Minibinder design against a bacterial DUF1080 domain-containing protein

The target was a DUF1080 domain-containing protein from bacteria, possibly a single domain of it.

Target sequence: MSDDSETKTTTSKSPTHYAYHVRDGKGDKGFWTKVGAAWQHKDGKGFNIQLDFVPLDGSIQLRTANDKK

Starting minibinder sequence: SDDDDAGAVPFASRFRTRDGTILNVRYRVPADEFRRLARAAGVDPDSDEAREAVRDIVAQKLARALAPFGDPRPIR

Backbone model:
């Protein structure tokens, strides 16, 4: 797959995002631990998120998946 | 890890943010944590009510962790 994100308007099995647990994200670089994956809904109005663990502290952030290389 | 959480309990929770974004979150709770959270809620971990009690606690924790998405609130 060498095209831009425009081609992802079709259904895809690959995650569109990865989910990270971010701790101590003030002032310092946070500790980012990959804790799951997410698939954006086709209508762009939501996400299905799969988490391996639920964090007790900190936050969850999504990063777009880049599987071109 | 490969051999951790052998007795982990799977859950799903839905959230809606202020701007209407839907988050369907699937997750697992390790067996020890499940029992601890049920007891913290005042529910017998072996009862039929334990799963819902734990889901409610974890959904509130998840809503806090997901606040950057626009203060999501749990929905059924």
């Amino acid at each position: 797959m060498s095209d831009d994100s425009e081609t992802k308007t079709t259904t895809s099995k690959s995650p569109t995002h990865y989910a990270y647990h971010v701790r101590d994200g003030k002032g310092d670089k946070g500790f980012w631990t990959k804790v799951g994956a997410a698939w954006q809904h086709k209508d762009g109005k939501g996400f299905n998120i799969q988490l391996d663990f639920v964090p007790l502290d900190g936050s969850i952030q999504l990063r777009t998946a880049n599987d071109k290389k | 890890s490969d051999d951790d959480d052998a007795g982990a309990v799977p859950f799903a929770s839905r959230f809606r943010t202020r701007d209407g974004t839907i988050l369907n979150v699937r997750y697992r709770v390790p067996a020890d944590e499940f029992r601890r959270l049920a007891r913290a809620a005042g529910v017998d971990p072996d009862s039929d009510e334990a799963r819902e009690a734990v889901r409610d606690i974890v959904a509130q924790k998840l809503a806090r962790a997901l606040a950057p998405f626009g203060d999501p609130r749990p929905i059924r």

All structures and binding effects here were predicted rather than measured, and could be mistaken.

The first candidate changed the binder's R to M at position 26, in strand 2, and A to W at position 65, in helix 3. R26 had made backbone hydrogen bonds to target I49 and L51, while A65 had touched target I60 and bonded to its backbone. Benchmarked against the starting design, the variant ranked lower for predicted binding and was dropped. M26 kept its backbone bonds. W65 lay against target P55, S59 and I60 and bonded to the backbone of G58, but lost the I60 bond. That loss may have mattered, though the two mutations were not separated here.

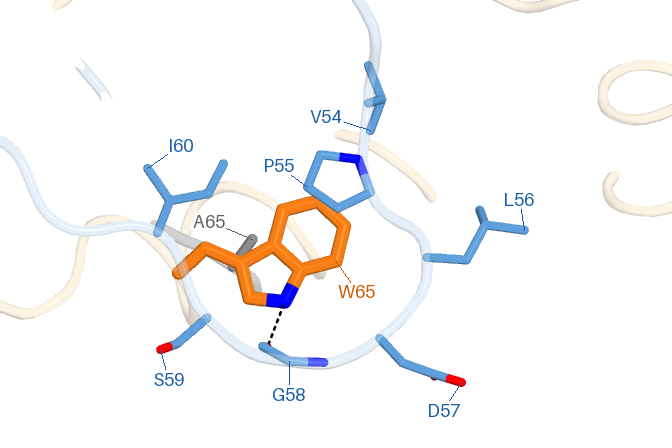
A to W at position 65 near target V54 through I60, with the old side chain gray, the new one orange and target residues blue. These views use one predicted model apiece and draw its polar contacts as dashes; the description keeps to bonds found in a majority of the models.

The next candidate changed A to R at position 67, a helix 3 site with no steady target contact. Scoring it suggested essentially unchanged binding, and the baseline stood. R67 made no lasting contact either, so its charge apparently found no partner.

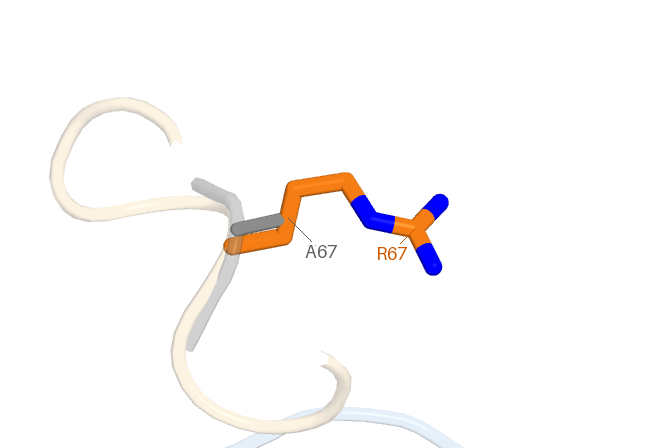
A to R at position 67, with no target residue close enough to draw.

In helix 1, D to S at position 4 replaced a residue that had no stable contact with the target. The model suggested that this left affinity about where it was, and it was not kept. S4 also stayed off the interface, where removing a negative charge seemed to matter little.

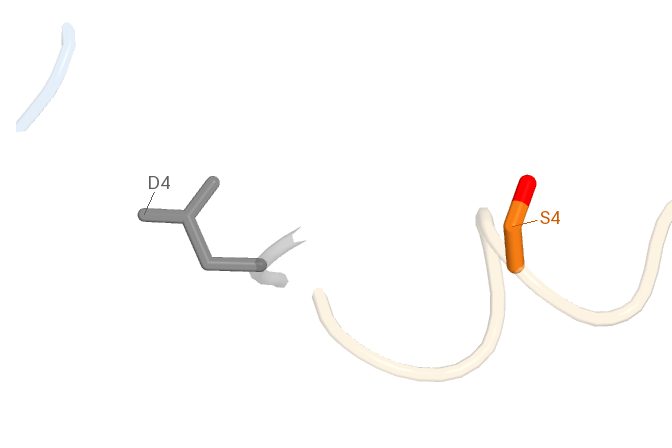
D to S at position 4, with the old binder laid onto the new pose and no target residue near enough to show.

Another candidate combined D to S at position 19, in a loop, with T to L at position 21, in strand 2. D19 had no steady contact, and T21 only grazed target K45 and G46. Against the baseline, the pair ranked higher for predicted binding and became the new baseline. S19 remained out of contact, while L21 rested on target K45. A lysine's long hydrocarbon stem can support a nonpolar neighbor, which may explain the gain, but neither mutation was tested alone.

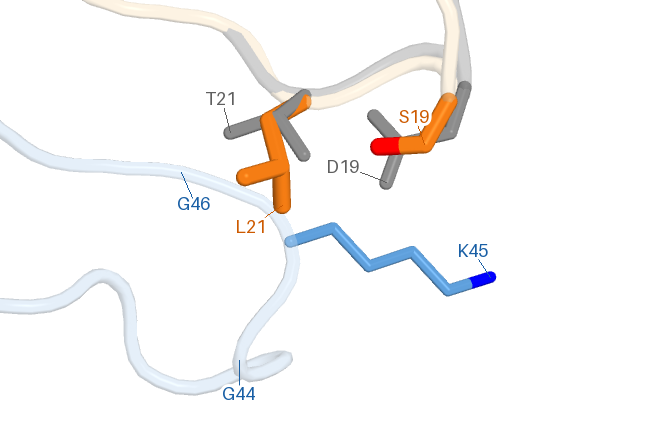
T to L at position 21 and D to S at position 19, shown with target G44, K45 and G46.

A to R at position 12, in strand 1, was then paired with A to Q at position 65. A12 had no regular target partner, and A65 had its side-chain contact and backbone bond with target I60. Scoring suggested little change in binding, so neither was adopted. R12 gained no contact. Q65 kept the I60 interactions, touched target P55 and hydrogen bonded to the backbones of P55 and D57. The new bonds may only have repaid the cost of taking polar groups out of water.

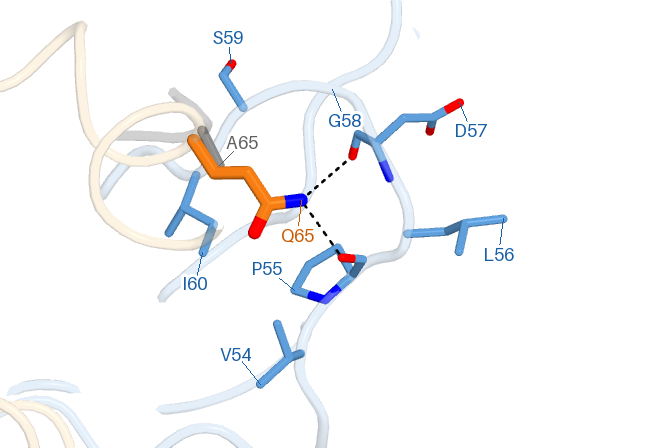
A to Q at position 65 beside target V54 through I60.

N to Q at position 24 lengthened a strand 2 residue that had touched and hydrogen bonded to target N48, while pairing with the backbones of F47 and I49. Modelled affinity stayed roughly level, and N24 was retained. Q24 lost the hydrogen bond to N48 but preserved the other interactions, suggesting that this bond contributed little.

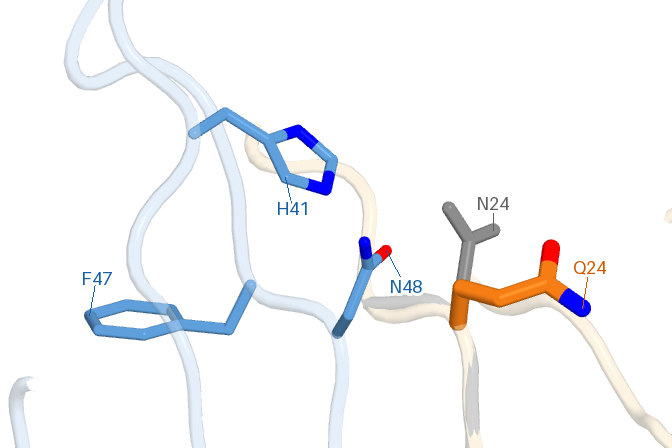
N to Q at position 24 with target H41, F47 and N48.

A to W at position 65 was next tried alone, again replacing the alanine that sat against target I60 and bonded to its backbone. Benchmarked against the baseline, it ranked far lower for predicted binding and was discarded. W65 touched target V54, P55 and I60, but the backbone bond disappeared, as did the contact between binder P68 and target S59. Both tryptophan candidates had lost that bond, so the broad, rigid ring probably kept the helix from seating closely.

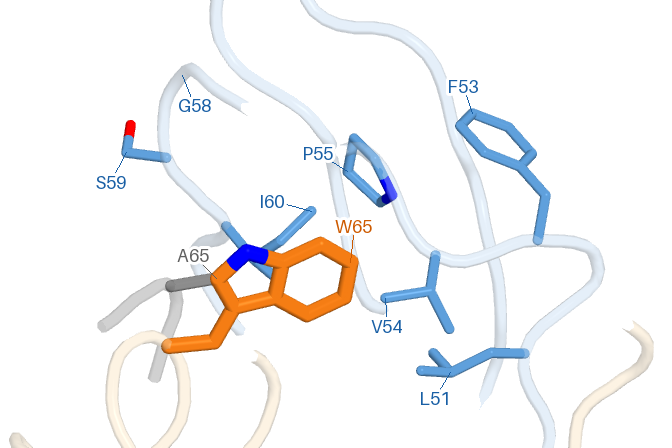
A to W at position 65 among target L51, F53, V54, P55, G58, S59 and I60.

L to N at position 23 altered the strand 2 side chain that had leaned on target F47. Scoring suggested much poorer binding, and the leucine stayed. N23 merely brushed target G46, F47 and I49. A polar amide was probably a poor substitute for a hydrocarbon side chain covering an aromatic ring.

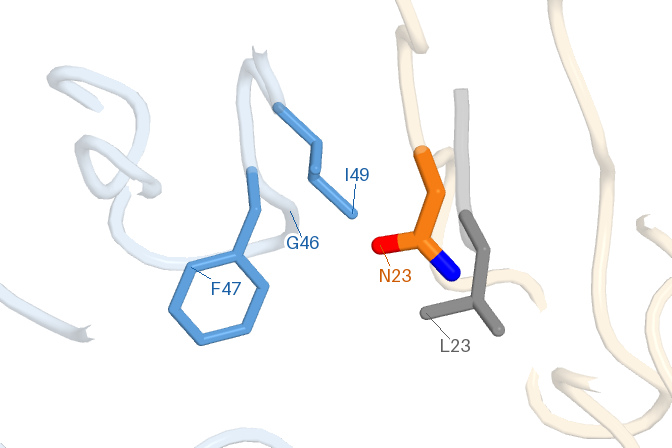
L to N at position 23 near target G46, F47 and I49.

The following candidate changed A to R at position 65, where alanine had contacted only target I60. The model suggested higher affinity than before, and the mutation joined the baseline. R65 kept both I60 interactions, extended along target P55, L56 and D57, and hydrogen bonded to the backbones of L56, D57 and G58. Arginine is slender and flexible, with several hydrogen bond donors at its tip, which plausibly let it reach this loop's carbonyls without displacing the helix.

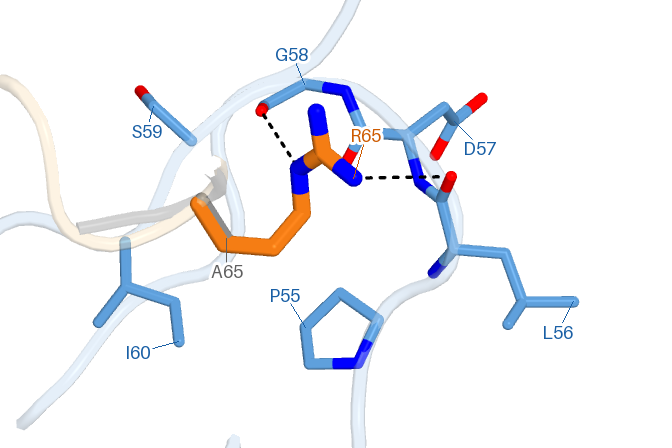
A to R at position 65 alongside target P55 through I60.

R to A at position 65 was then combined with D to G at position 71, in a loop. R65 had engaged target P55 through G58 as well as I60, whereas D71 had no steady contact. Compared with the baseline, the variant ranked far lower for predicted binding and was set aside. A65 kept the I60 interactions and touched target S59, but lost the loop bonds. G71 grazed target Q61, and binder L23 gained contact with target I49. The lost bonds, glycine's added flexibility or both could have been responsible.

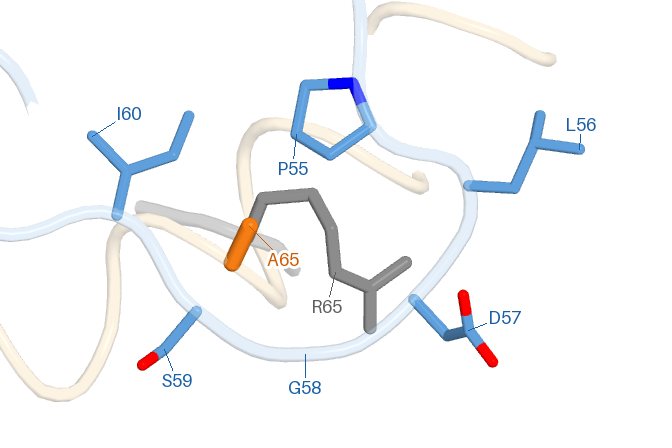
R to A at position 65 with target P55 through I60.

L to I at position 21 swapped the strand 2 residue resting on target K45 for its isomer. Scoring suggested about the same binding, so L21 remained. I21 rested on K45 too, implying that either nonpolar shape suited the site.

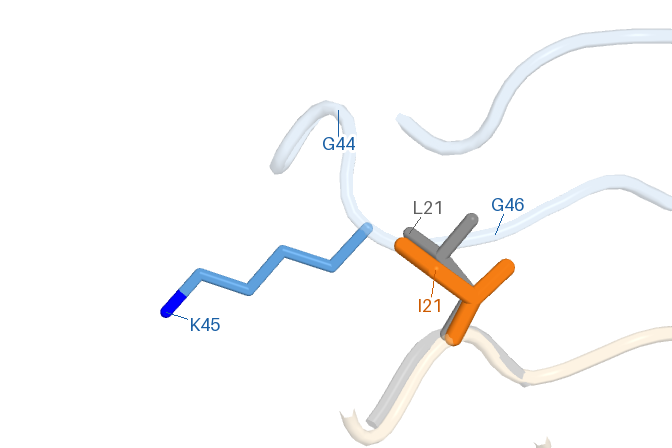
L to I at position 21 next to target G44, K45 and G46.

Two helix 3 mutations followed, R to Q at position 65 and P to E at position 68. R65 had bonded to the backbones of target L56, D57, G58 and I60, and P68 had touched target S59. The model suggested lower affinity than before, and both were dropped. Q65 bonded to the backbones of target P55, D57 and I60 but no longer lay along the loop. E68 touched and hydrogen bonded to target Q61, and binder K61 gained a bond to the target P55 backbone. These bonds apparently did not replace what was lost, though each mutation's share was unclear.

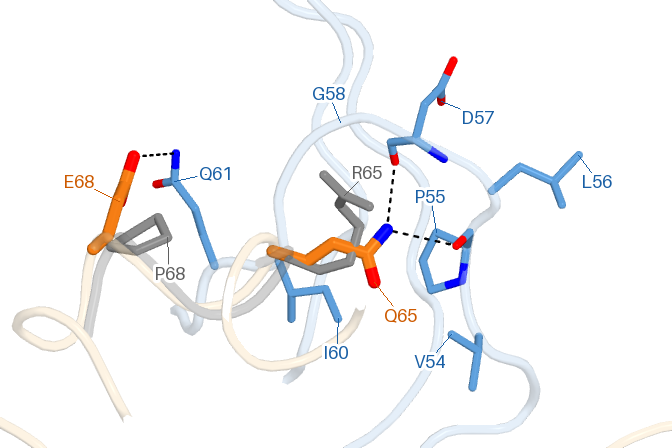
R to Q at position 65 and P to E at position 68, with target V54 through G58, I60 and Q61.

R to K at position 18 changed a loop residue without a consistent target contact. Benchmarked against the baseline, it ranked about equally for predicted binding and was not carried forward. K18 kept the positive charge and likewise stayed clear of the target.

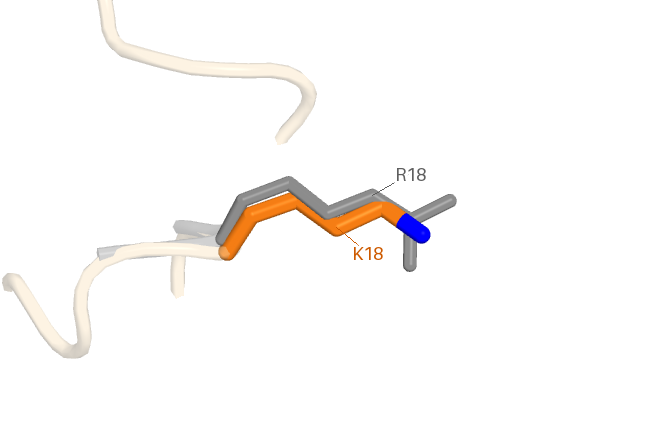
R to K at position 18, with no target residue within drawing range.

Another candidate paired K to R at position 61 with A to R at position 67, both in helix 3. Binder K61 had touched target L56 in the starting design, but neither residue held a steady contact in this baseline. Scoring suggested largely unchanged binding, and the baseline stood. R61 only skimmed target L56 and R67 found no partner, probably too little interaction to matter.

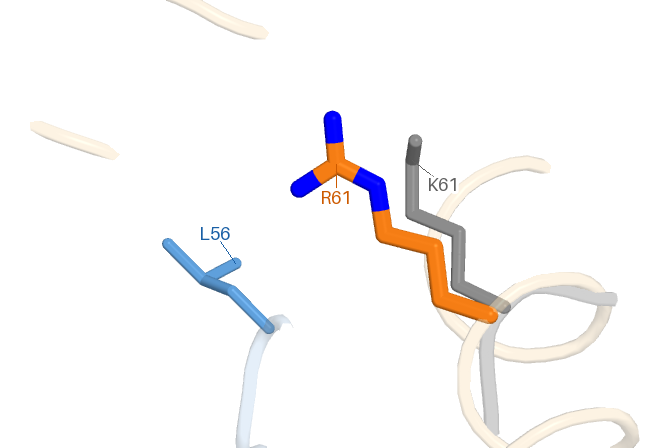
K to R at position 61 near target L56.

D to E at position 3 lengthened a helix 1 side chain that had no lasting target contact. The model left affinity about where it was, and D3 was kept. E3 carried the same charge and remained outside the interface.

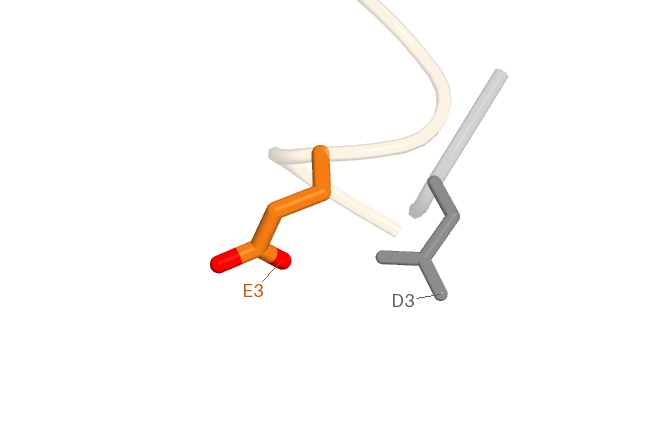
D to E at position 3, with the old binder overlaid on the new pose and no target residue close enough to appear.

I to V at position 22, in strand 2, came together with L to E at position 62, in helix 3. I22 had touched target H41 and paired with the backbones of K45 and F47, while binder L62 had pressed against target V54. Against the baseline, this candidate ranked much lower for predicted binding and was discarded. V22 kept the backbone bonds but lost H41, and E62 hardly reached target L51. Binder V58 also lost target V54, and R65 lost its contact and bond with target D57. A charge in this nonpolar patch likely unsettled the helix, although shortening residue 22 may have contributed.

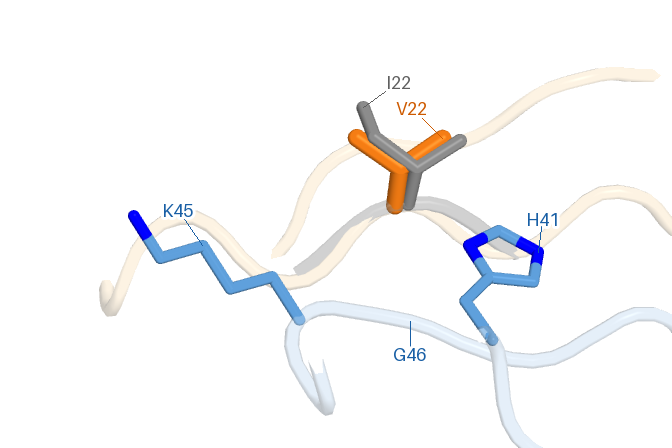
I to V at position 22 with target H41, K45 and G46.

D to P at position 2, in a loop, was tried with R to A at position 65. D2 had no steady contact, while R65 had engaged target I60 and the P55 to G58 loop. Scoring suggested roughly unchanged binding, and neither mutation was kept. P2 made no contact, and A65 held only the I60 interactions. The contacts did not explain why losing arginine was tolerated here. The result made its benefit less certain, and showed that the earlier drop with G71 could not be assigned to A65 alone.

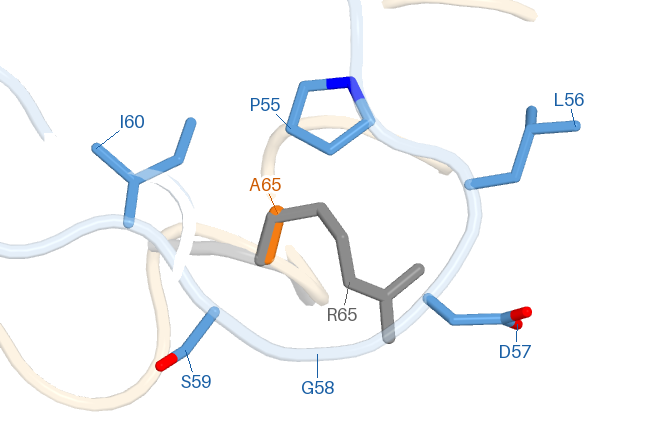
R to A at position 65 beside target P55 through I60.

V to A at position 58 and F to V at position 69 shrank two helix 3 side chains. V58 had touched target V54, and F69 had touched target F47 and L62. The model suggested affinity close to the baseline's, and the pair was not adopted. A58 lost its contact, V69 kept only target L62, and R65 lost its contact with target L56 and its bond to D57. Binder L23 gained contact with target I49, which may have partly compensated.

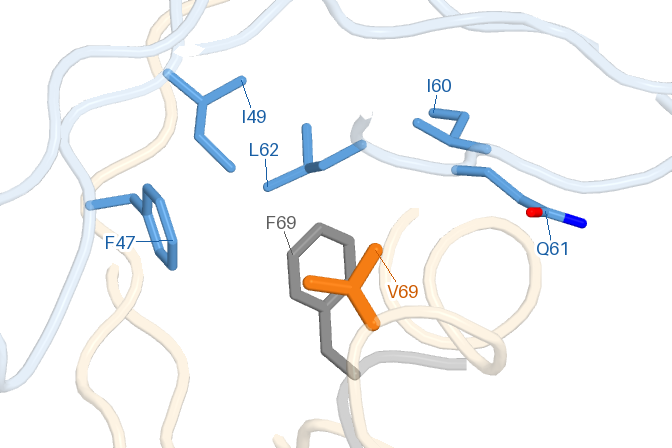
F to V at position 69 among target F47, I49, I60, Q61 and L62.

The best design overall carried D to S at position 19, T to L at position 21 and A to R at position 65. It ranked above the starting design for predicted binding, with a confidently modelled interface.

Final sequence: SDDDDAGAVPFASRFRTRSGLILNVRYRVPADEFRRLARAAGVDPDSDEAREAVRDIVAQKLARRLAPFGDPRPIR

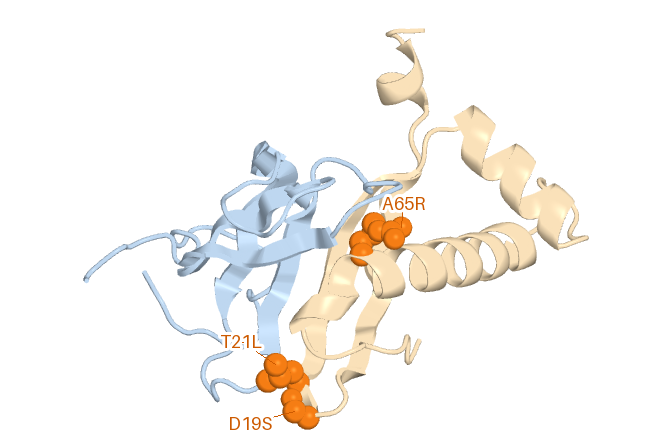
The whole final complex, with the target pale blue, the binder pale orange and side chains that differ from the start as orange spheres.

Overall, the predictions favored a binder strand paired with the target's backbone, with positions 22, 24 and 26 bonding to target K45, F47, I49 and L51. They favored nonpolar side chains along that strand: L or I at 21 against target K45, and especially L at 23 against target F47. Binder I22, V25 and Y27 covered target H41, I49, L51 and V54, though none was varied alone. Position 24 accepted N or Q.

On helix 3, the best design held binder L62 against target V54 and binder L66 against target I60. At position 65 the predictions favored keeping the backbone bond to target I60 and, with some doubt, using arginine to reach the L56 to G58 backbone. Smaller side chains at 58 and 69 were tolerated together, and mutations away from the interface generally changed little. The predictions argued against tryptophan at 65, a polar residue like asparagine at 23, glutamate at 62 together with valine at 22, and replacing R65 together with either P68 or D71.